# A nanobody against an archaeal single-stranded DNA binding protein

The starting design was a 120-residue nanobody directed at an Ssb-like OB fold protein, a single-stranded DNA binding protein from the DPANN group of archaea. Every structure and binding effect described here was computed, not measured in a laboratory.

Target sequence: MNVTDLKDKTAVDEITLKITKKEEPREVRGGFLKVCNCTGEDATGTVTVTLWNQDIDKVKEGDTIKITGGWAAEYQGSIQMSAGKRGNLEVISGGDAAGAKPAKDKPAKEKPSDETPEEETVE

Starting nanobody: DVQLVESGGGLVQAGGSLGLSCAASGTISNPNVMGWYRQAPGKQREMVATSDSGGDTYYADSAKGRFTISRDNAKNTVYLQMNSLKPEDTAVYYCNYLVLLPGGYLNEYWGQGTQVTVSS

Backbone model:
């Protein structure tokens, strides 16, 4: 699937994305949940990819990831997605996923925290 | 929608044990978190233990060392084994189900609760 195929309330069978931005991780629900929004990109567009808990530390800016069972949903006019469970997200390193060495990857620029905290459902 | 059915509550003497279970049915989504909360008379509902769909667990201080949460993902069922029970553990125990949504949003579902009474 490509980013332009993503629609509200749609299962994502398989998608490959380059992570171009990783936001600052947040703790929610008293700290037992961690969440991190990323920007994923393919040839057709960009999408917010939400990482939960252990998946957060697997993914760095510049990585290419493959999600083989995800969910897309619309929030405030934007399509967003996440993997359905642990193991549905695989990191395929940039260049050559099997053995690529990122010796020439661009250093991530330090970005100021310009996000307000994400709204969470209180119920 | 998710429906939650708790079972296993009852009356037990101090020092005893009880096992609770909670089965989830309906539209089951991943990732999710299942857990147990309790509410004693005159007190606020408090977290007891949680288990995420990936196997991580979290315990309140009052539960550590005495209670064990486990889950069976194939049955969408979470269990709470409670040992060394004290009268202070007397409460209604509620099953909780959190759907972790894209964008960092949560949908939350509650069971009807099961009474646990620990007599001295």
């Amino acid at each position: 699937m490509n980013v332009t195929d993503l629609k509200d309330k749609t299962a994502v069978d398989e998608i490959t994305l380059k992570i171009t931005k990783k936001e600052e991780p947040r703790e929610v629900r008293g700290g037992f949940l961690k969440v991190c929004n990323c920007t994923g990109e393919d040839a057709t567009g960009t999408v917010t990819v939400t990482l939960w808990n252990q998946d957060i530390d697997k993914v760095k800016e510049g990585d290419t990831i493959k999600i083989t069972g995800g969910w897309a949903a619309e929030y405030q006019g934007s399509i967003q997605m996440s993997a359905g469970k642990r193991g549905n997200l695989e990191v395929i390193s940039g260049g050559d996923a099997a053995g690529a060495k990122p010796a020439k990857d661009k250093p991530a620029k330090e970005k100021p925290s310009d996000e307000t905290p994400e709204e969470e459902t209180v119920e | 929608d998710v429906q939650l059915v708790e079972s296993g509550g009852g009356l037990v003497q101090a020092g005893g044990s009880l096992g609770l279970s909670c089965a989830a049915s309906g539209t089951i989504s991943n990732p999710n978190v299942m857990g147990w909360y309790r509410q004693a008379p005159g007190k606020q509902r408090e977290m007891v233990a949680t288990s995420d769909s990936g196997g991580d667990t979290y315990y309140a201080d009052s539960a550590k060392g005495r209670f064990t949460i486990s889950r069976d993902n194939a049955k969408n069922t979470v269990y709470l084994q409670m040992n060394s029970l004290k009268p202070e553990d007397t409460a209604v125990y509620y099953c909780n189900y959190l759907v972790l949504l894209p964008g960092g949003y949560l949908n939350e579902y509650w069971g009807q609760g099961t009474q646990v009474t620990v007599s001295s």

Residues are numbered sequentially along each chain, not by an antibody scheme.

CDR3 supplied much of the interface. Its L100 and L106 lay against target L33 and W52, P102 nestled among target W71, A73, Q80 and M81, and E108 formed a salt bridge with target R29. CDR2 met target F32, N53 and Q54, while CDR1 rested on target G84 and K85.

## N30G/L100G/E108D

Our calculations indicated that N30G/L100G/E108D was roughly neutral toward complex formation. The glycines gave up packing on target K85, L33 and W52, while the shorter D108 kept the salt bridge to target R29. The pose shifted, bringing binder L98 onto target L33 and binder L106 onto target V28, which may have compensated. The starting design remained the baseline.

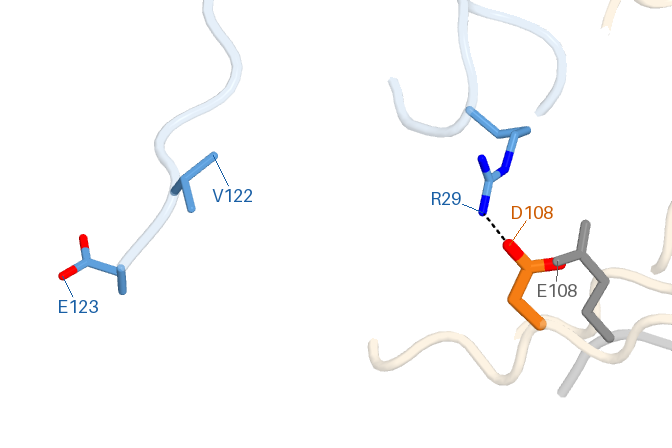
E108D near target R29, with the old side chain gray, the new one orange and target residues blue. Only one of the repeated predictions is pictured each time, with dashes for its possible hydrogen bonds; the description keeps to bonds found in a majority of the models.

## G55P/P102L

The binder was changed by G55P/P102L, and severe impairment of predicted binding followed. No reliable pose emerged. Binder G55 had made no steady contact, whereas P102 had fitted against target W71 and its neighbors. Leucine may have spoiled that fit, or the new proline may have strained CDR2.

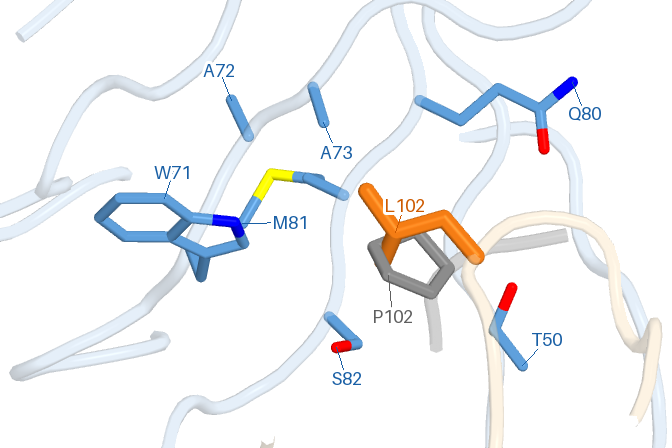
P102L among target W71, A73, Q80 and M81.

## I28T/P31N

The I28T/P31N change seemed to help predicted binding and became the baseline. Binder position 28 made no lasting contact with either side chain. At position 31, packing on target G84 gave way to glancing contacts with W52, S82 and A83. These hardly explained the gain, although removing proline may have let CDR1 relax.

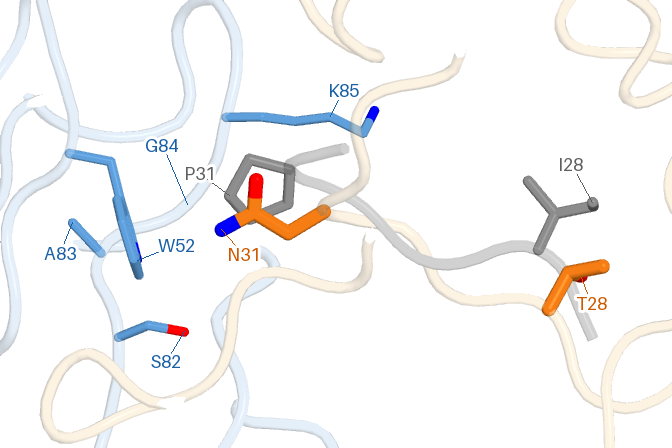
P31N and I28T, with target W52, S82, A83 and G84.

## N30K/L100I/L101Q

The modelled outcome of N30K/L100I/L101Q for engagement of the target was a large loss. The candidate could not be placed with confidence. In the baseline, binder N30 had grazed target K85, L100 had pressed on target W52, and L101 had made only light contacts. A lysine near K85 may have been repelled, but the CDR3 mutations could also have contributed.

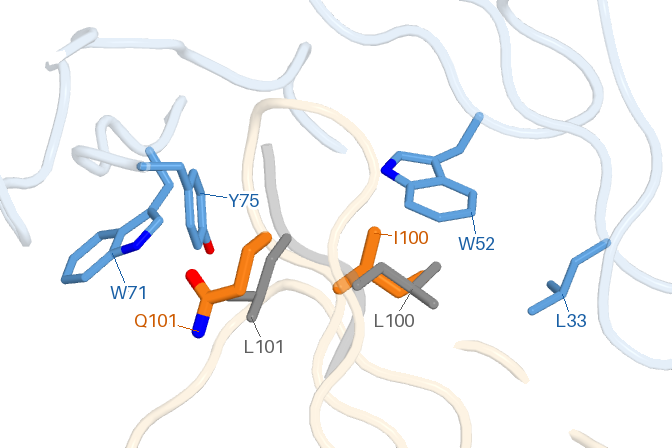
L100I and L101Q laid onto the earlier pose, beside target L33, W52 and Y75.

## S29D/N32D/E108D

Computed against the baseline, S29D/N32D/E108D was positive for binding. Binder positions 29 and 32 had lacked steady contacts. Now D29 lay against target W71, made a backbone-to-backbone hydrogen bond with K85 and formed a salt bridge with R86, while binder D32 paired with K85. Binder D108 still bridged to target R29, though binder D56 lost its hydrogen bond to target Q54.

Matching acidic CDR1 residues to this basic patch was the likeliest source of the gain. All three mutations were carried forward.

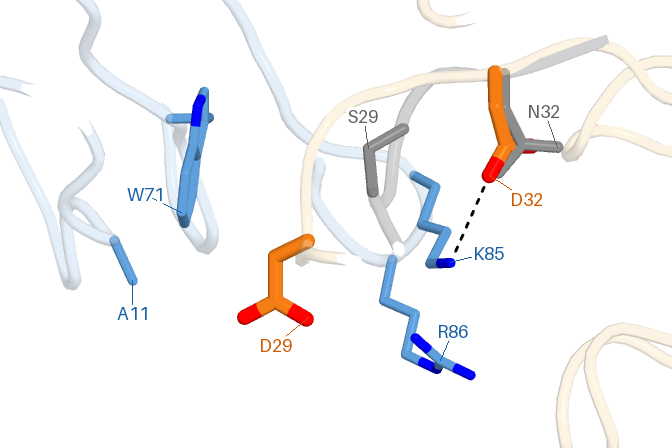
S29D and N32D near target W71, K85 and R86, with the old binder laid onto the new pose.

## N31L/T57I

Our calculations indicated that N31L/T57I left complex formation about the same, and it was not kept. Binder L31 extended the asparagine's packing on target K85 to W52 and G84, while position 57 stayed out of contact. The broader contact brought no evident benefit.

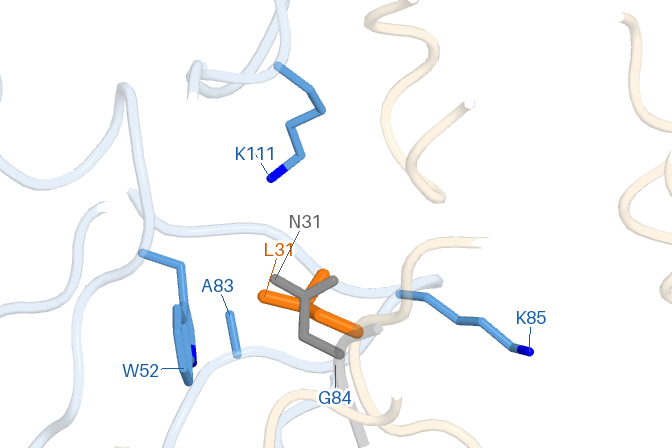
N31L beside target W52, G84 and K85.

## D56R/L101Y/N107E

When the binder was changed by D56R/L101Y/N107E, predicted binding was enhanced. Binder D56 had only brushed target Q54, but the longer R56 lay along target N53 and hydrogen-bonded to it and to the backbone of F32. Binder Y101 remained peripheral, and position 107 still had no steady partner. Elsewhere, binder S53 gained a hydrogen bond to the target K85 backbone.

Arginine's reach and hydrogen-bond donors offered a plausible explanation, though it was never tested alone. This candidate became the baseline.

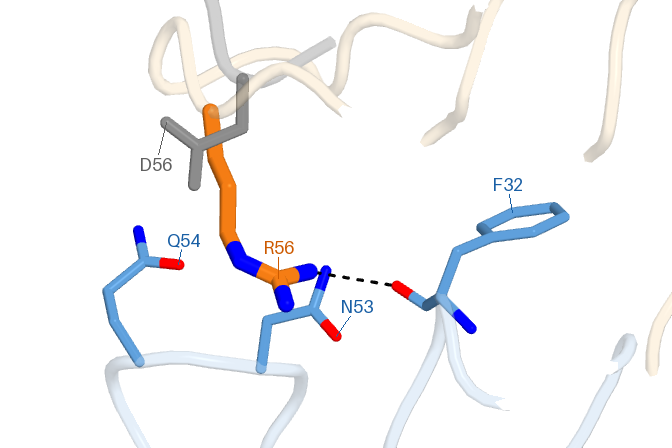
D56R with target F32, N53 and Q54.

## N31L/V33A/T57I

The N31L/V33A/T57I change seemed to do little to modelled binding, and the baseline stood. Binder L31 again spread across target W52, G84 and K85, while A33 lost valine's faint contacts with target F32 and L33. Binder T28 and D29 no longer rested on target W71, so gains and losses may have cancelled.

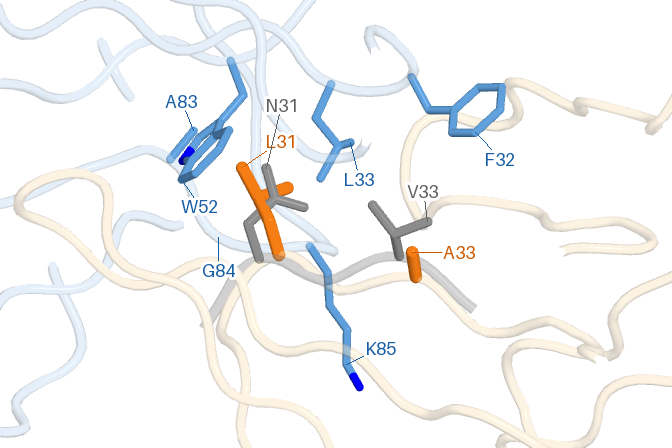
N31L and V33A, with target F32, L33, W52 and K85.

## N30W/G103S/D108Y

The predicted outcome of N30W/G103S/D108Y for target engagement was a heavy loss. Binder W30 added contact with target A73, and S103 with target Y75 and Q80, but binder P102 lost its packing on target W71, A73 and M81. Binder Y108 lay against target R29 without the former salt bridge. Dislodging the proline and removing the charge pair probably outweighed the new contacts.

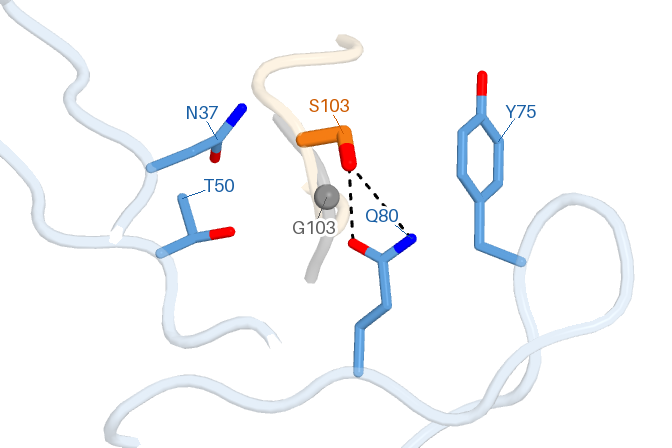
G103S among target N37, T50, Y75 and Q80.

## G103L/G104Y/L106V

Computed against the baseline, G103L/G104Y/L106V was strongly negative for binding. No dependable pose was found. The backbone of binder G103 had hydrogen-bonded to target N37 and T50, G104 had skimmed the adjacent strands, and L106 had covered target V28, R29, L33 and W52. Bulky replacements for the glycines may have distorted the loop tip, and valine may have lacked leucine's reach.

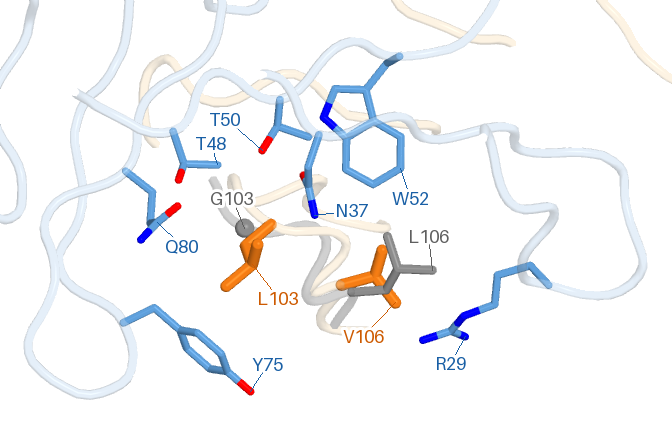
L106V and G103L, with target R29, N37, T50 and W52.

## D29T/R56W/G104F

Our calculations indicated that D29T/R56W/G104F disfavored complex formation. Binder T29 preserved the contacts with target W71 and K85 but carried no charge. W56 lay on target N53 and Q54 without arginine's hydrogen bonds. F104 reached target R26 and V35, yet neighboring G103 lost its bond to target N37. The added aromatic packing apparently did not repay the polar losses.

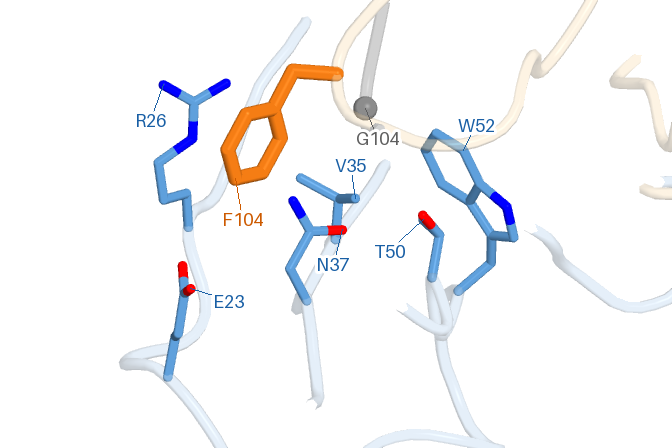
G104F near target R26, V35 and N37.

## D32Y/Y58L/G104S

The binder was changed by D32Y/Y58L/G104S, and predicted binding was impaired. Binder Y32 still touched target K85 but could not form the salt bridge, and binder S53 and N76 lost their hydrogen bonds to that residue. L58 kept contact with target F32, and S104 gained hydrogen bonds to target R26 and N37. The thinned network around K85 seemed the most probable cause.

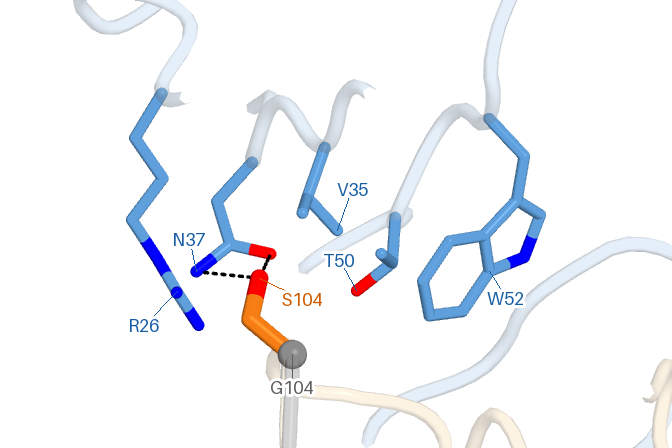
G104S near target R26, V35 and N37.

## D29K/D52Q/L100I

The D29K/D52Q/L100I change seemed to hurt predicted binding badly. Binder K29 and I100 retained their predecessors' contacts, and Q52 gained a hydrogen bond to target N53. However, binder T27 lost its bond to target K85, and binder T28 and N30 slipped off target W71. Reversing a charge beside the basic patch may have unsettled CDR1, although L100I had also appeared in an earlier large loss.

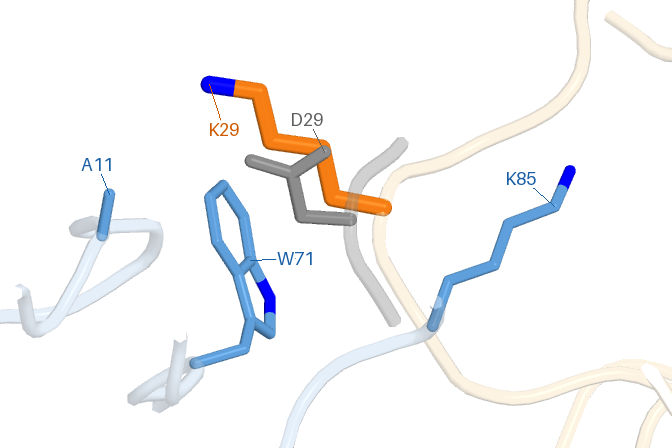
D29K beside target A11, W71 and K85.

## N31I/G103R

For N31I/G103R, the modelled outcome was a large loss of engagement. Binder I31 lay on target G84 as asparagine had. R103 kept the backbone hydrogen bonds and added packing on target Y75 and Q80. These local contacts did not explain the result, but binder T27, D32 and S53 each lost an interaction with target K85, suggesting an indirect disturbance.

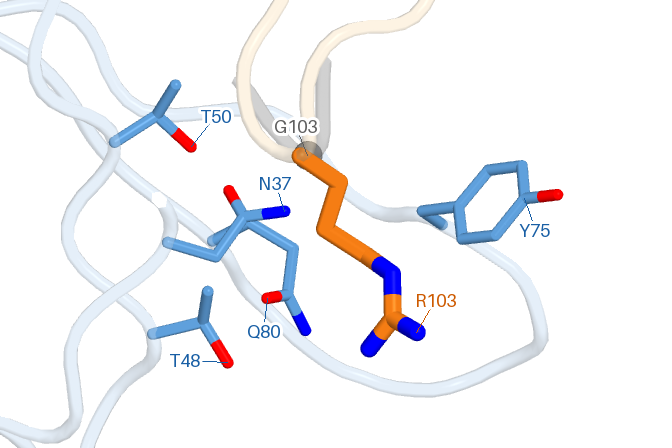
G103R among target N37, T50, Y75 and Q80.

## N31P/V33A/D108E

Computed against the baseline, N31P/V33A/D108E was sharply negative for binding. The candidate had no convincing pose. Previously, binder N31 had rested on target G84, V33 had grazed target F32 and L33, and D108 had paired with target R29. Since A33 had been tolerated and E108 had once made the same salt bridge, suspicion fell on proline, which may not have suited the remodelled CDR1.

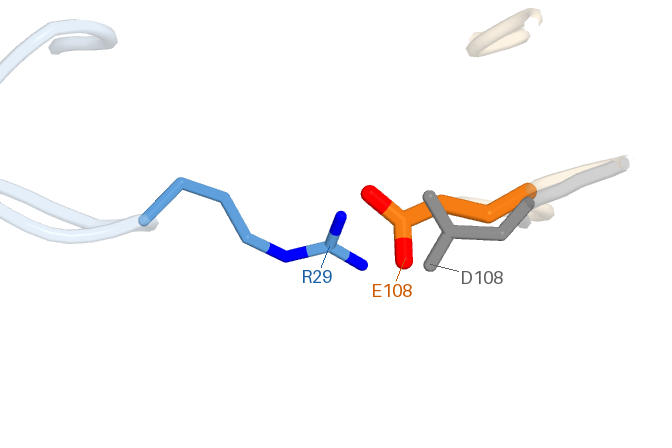
D108E laid onto the earlier pose, beside target R29.

## The final design

The best design carried I28T/S29D/P31N/N32D/D56R/L101Y/N107E/E108D. Its predicted binding was far better than that of the start, and its interface was modelled with moderate confidence.

Final nanobody: DVQLVESGGGLVQAGGSLGLSCAASGTTDNNDVMGWYRQAPGKQREMVATSDSGGRTYYADSAKGRFTISRDNAKNTVYLQMNSLKPEDTAVYYCNYLVLYPGGYLEDYWGQGTQVTVSS

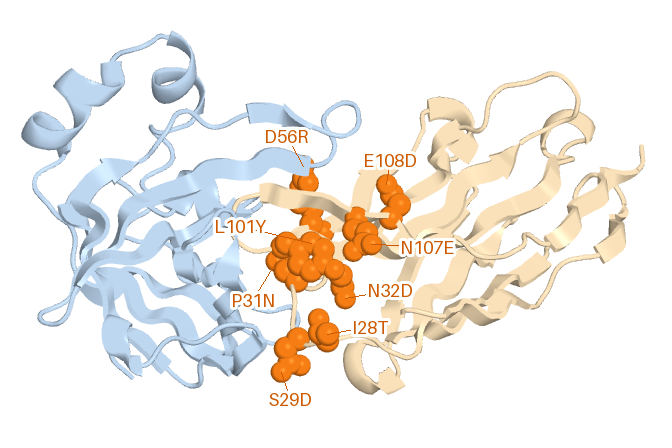
The final complex, with the target pale blue, the binder pale orange and side chains that differ from the start as orange spheres.

## What this target wants from a binder

Because mutations came in groups, the preferences of single positions are inferences. The predictions favored an acidic, polar CDR1 around target K85 and R86, with binder D32 forming a salt bridge, T27, S53 and N76 adding hydrogen bonds, and T28, D29 and N30 resting on target W71. Binder position 31 accepted asparagine or leucine. In CDR2, they favored a long hydrogen-bond donor, R56, toward target F32 and N53, alongside Y58 against F32.

In CDR3, they favored P102 seated by target W71, glycines at 103 and 104, leucines at 100 and 106 over target L33 and W52, and an acid at 108 facing target R29. Glycine was also tolerated at binder position 100, in a shifted pose.

The predictions argued against lysine at binder positions 29 or 30, proline at 31, isoleucine at 100, loss of the acids at 32 or 108, and replacements within the proline-glycine-glycine tip. Extra packing did not make up for disrupted salt bridges and hydrogen bonds.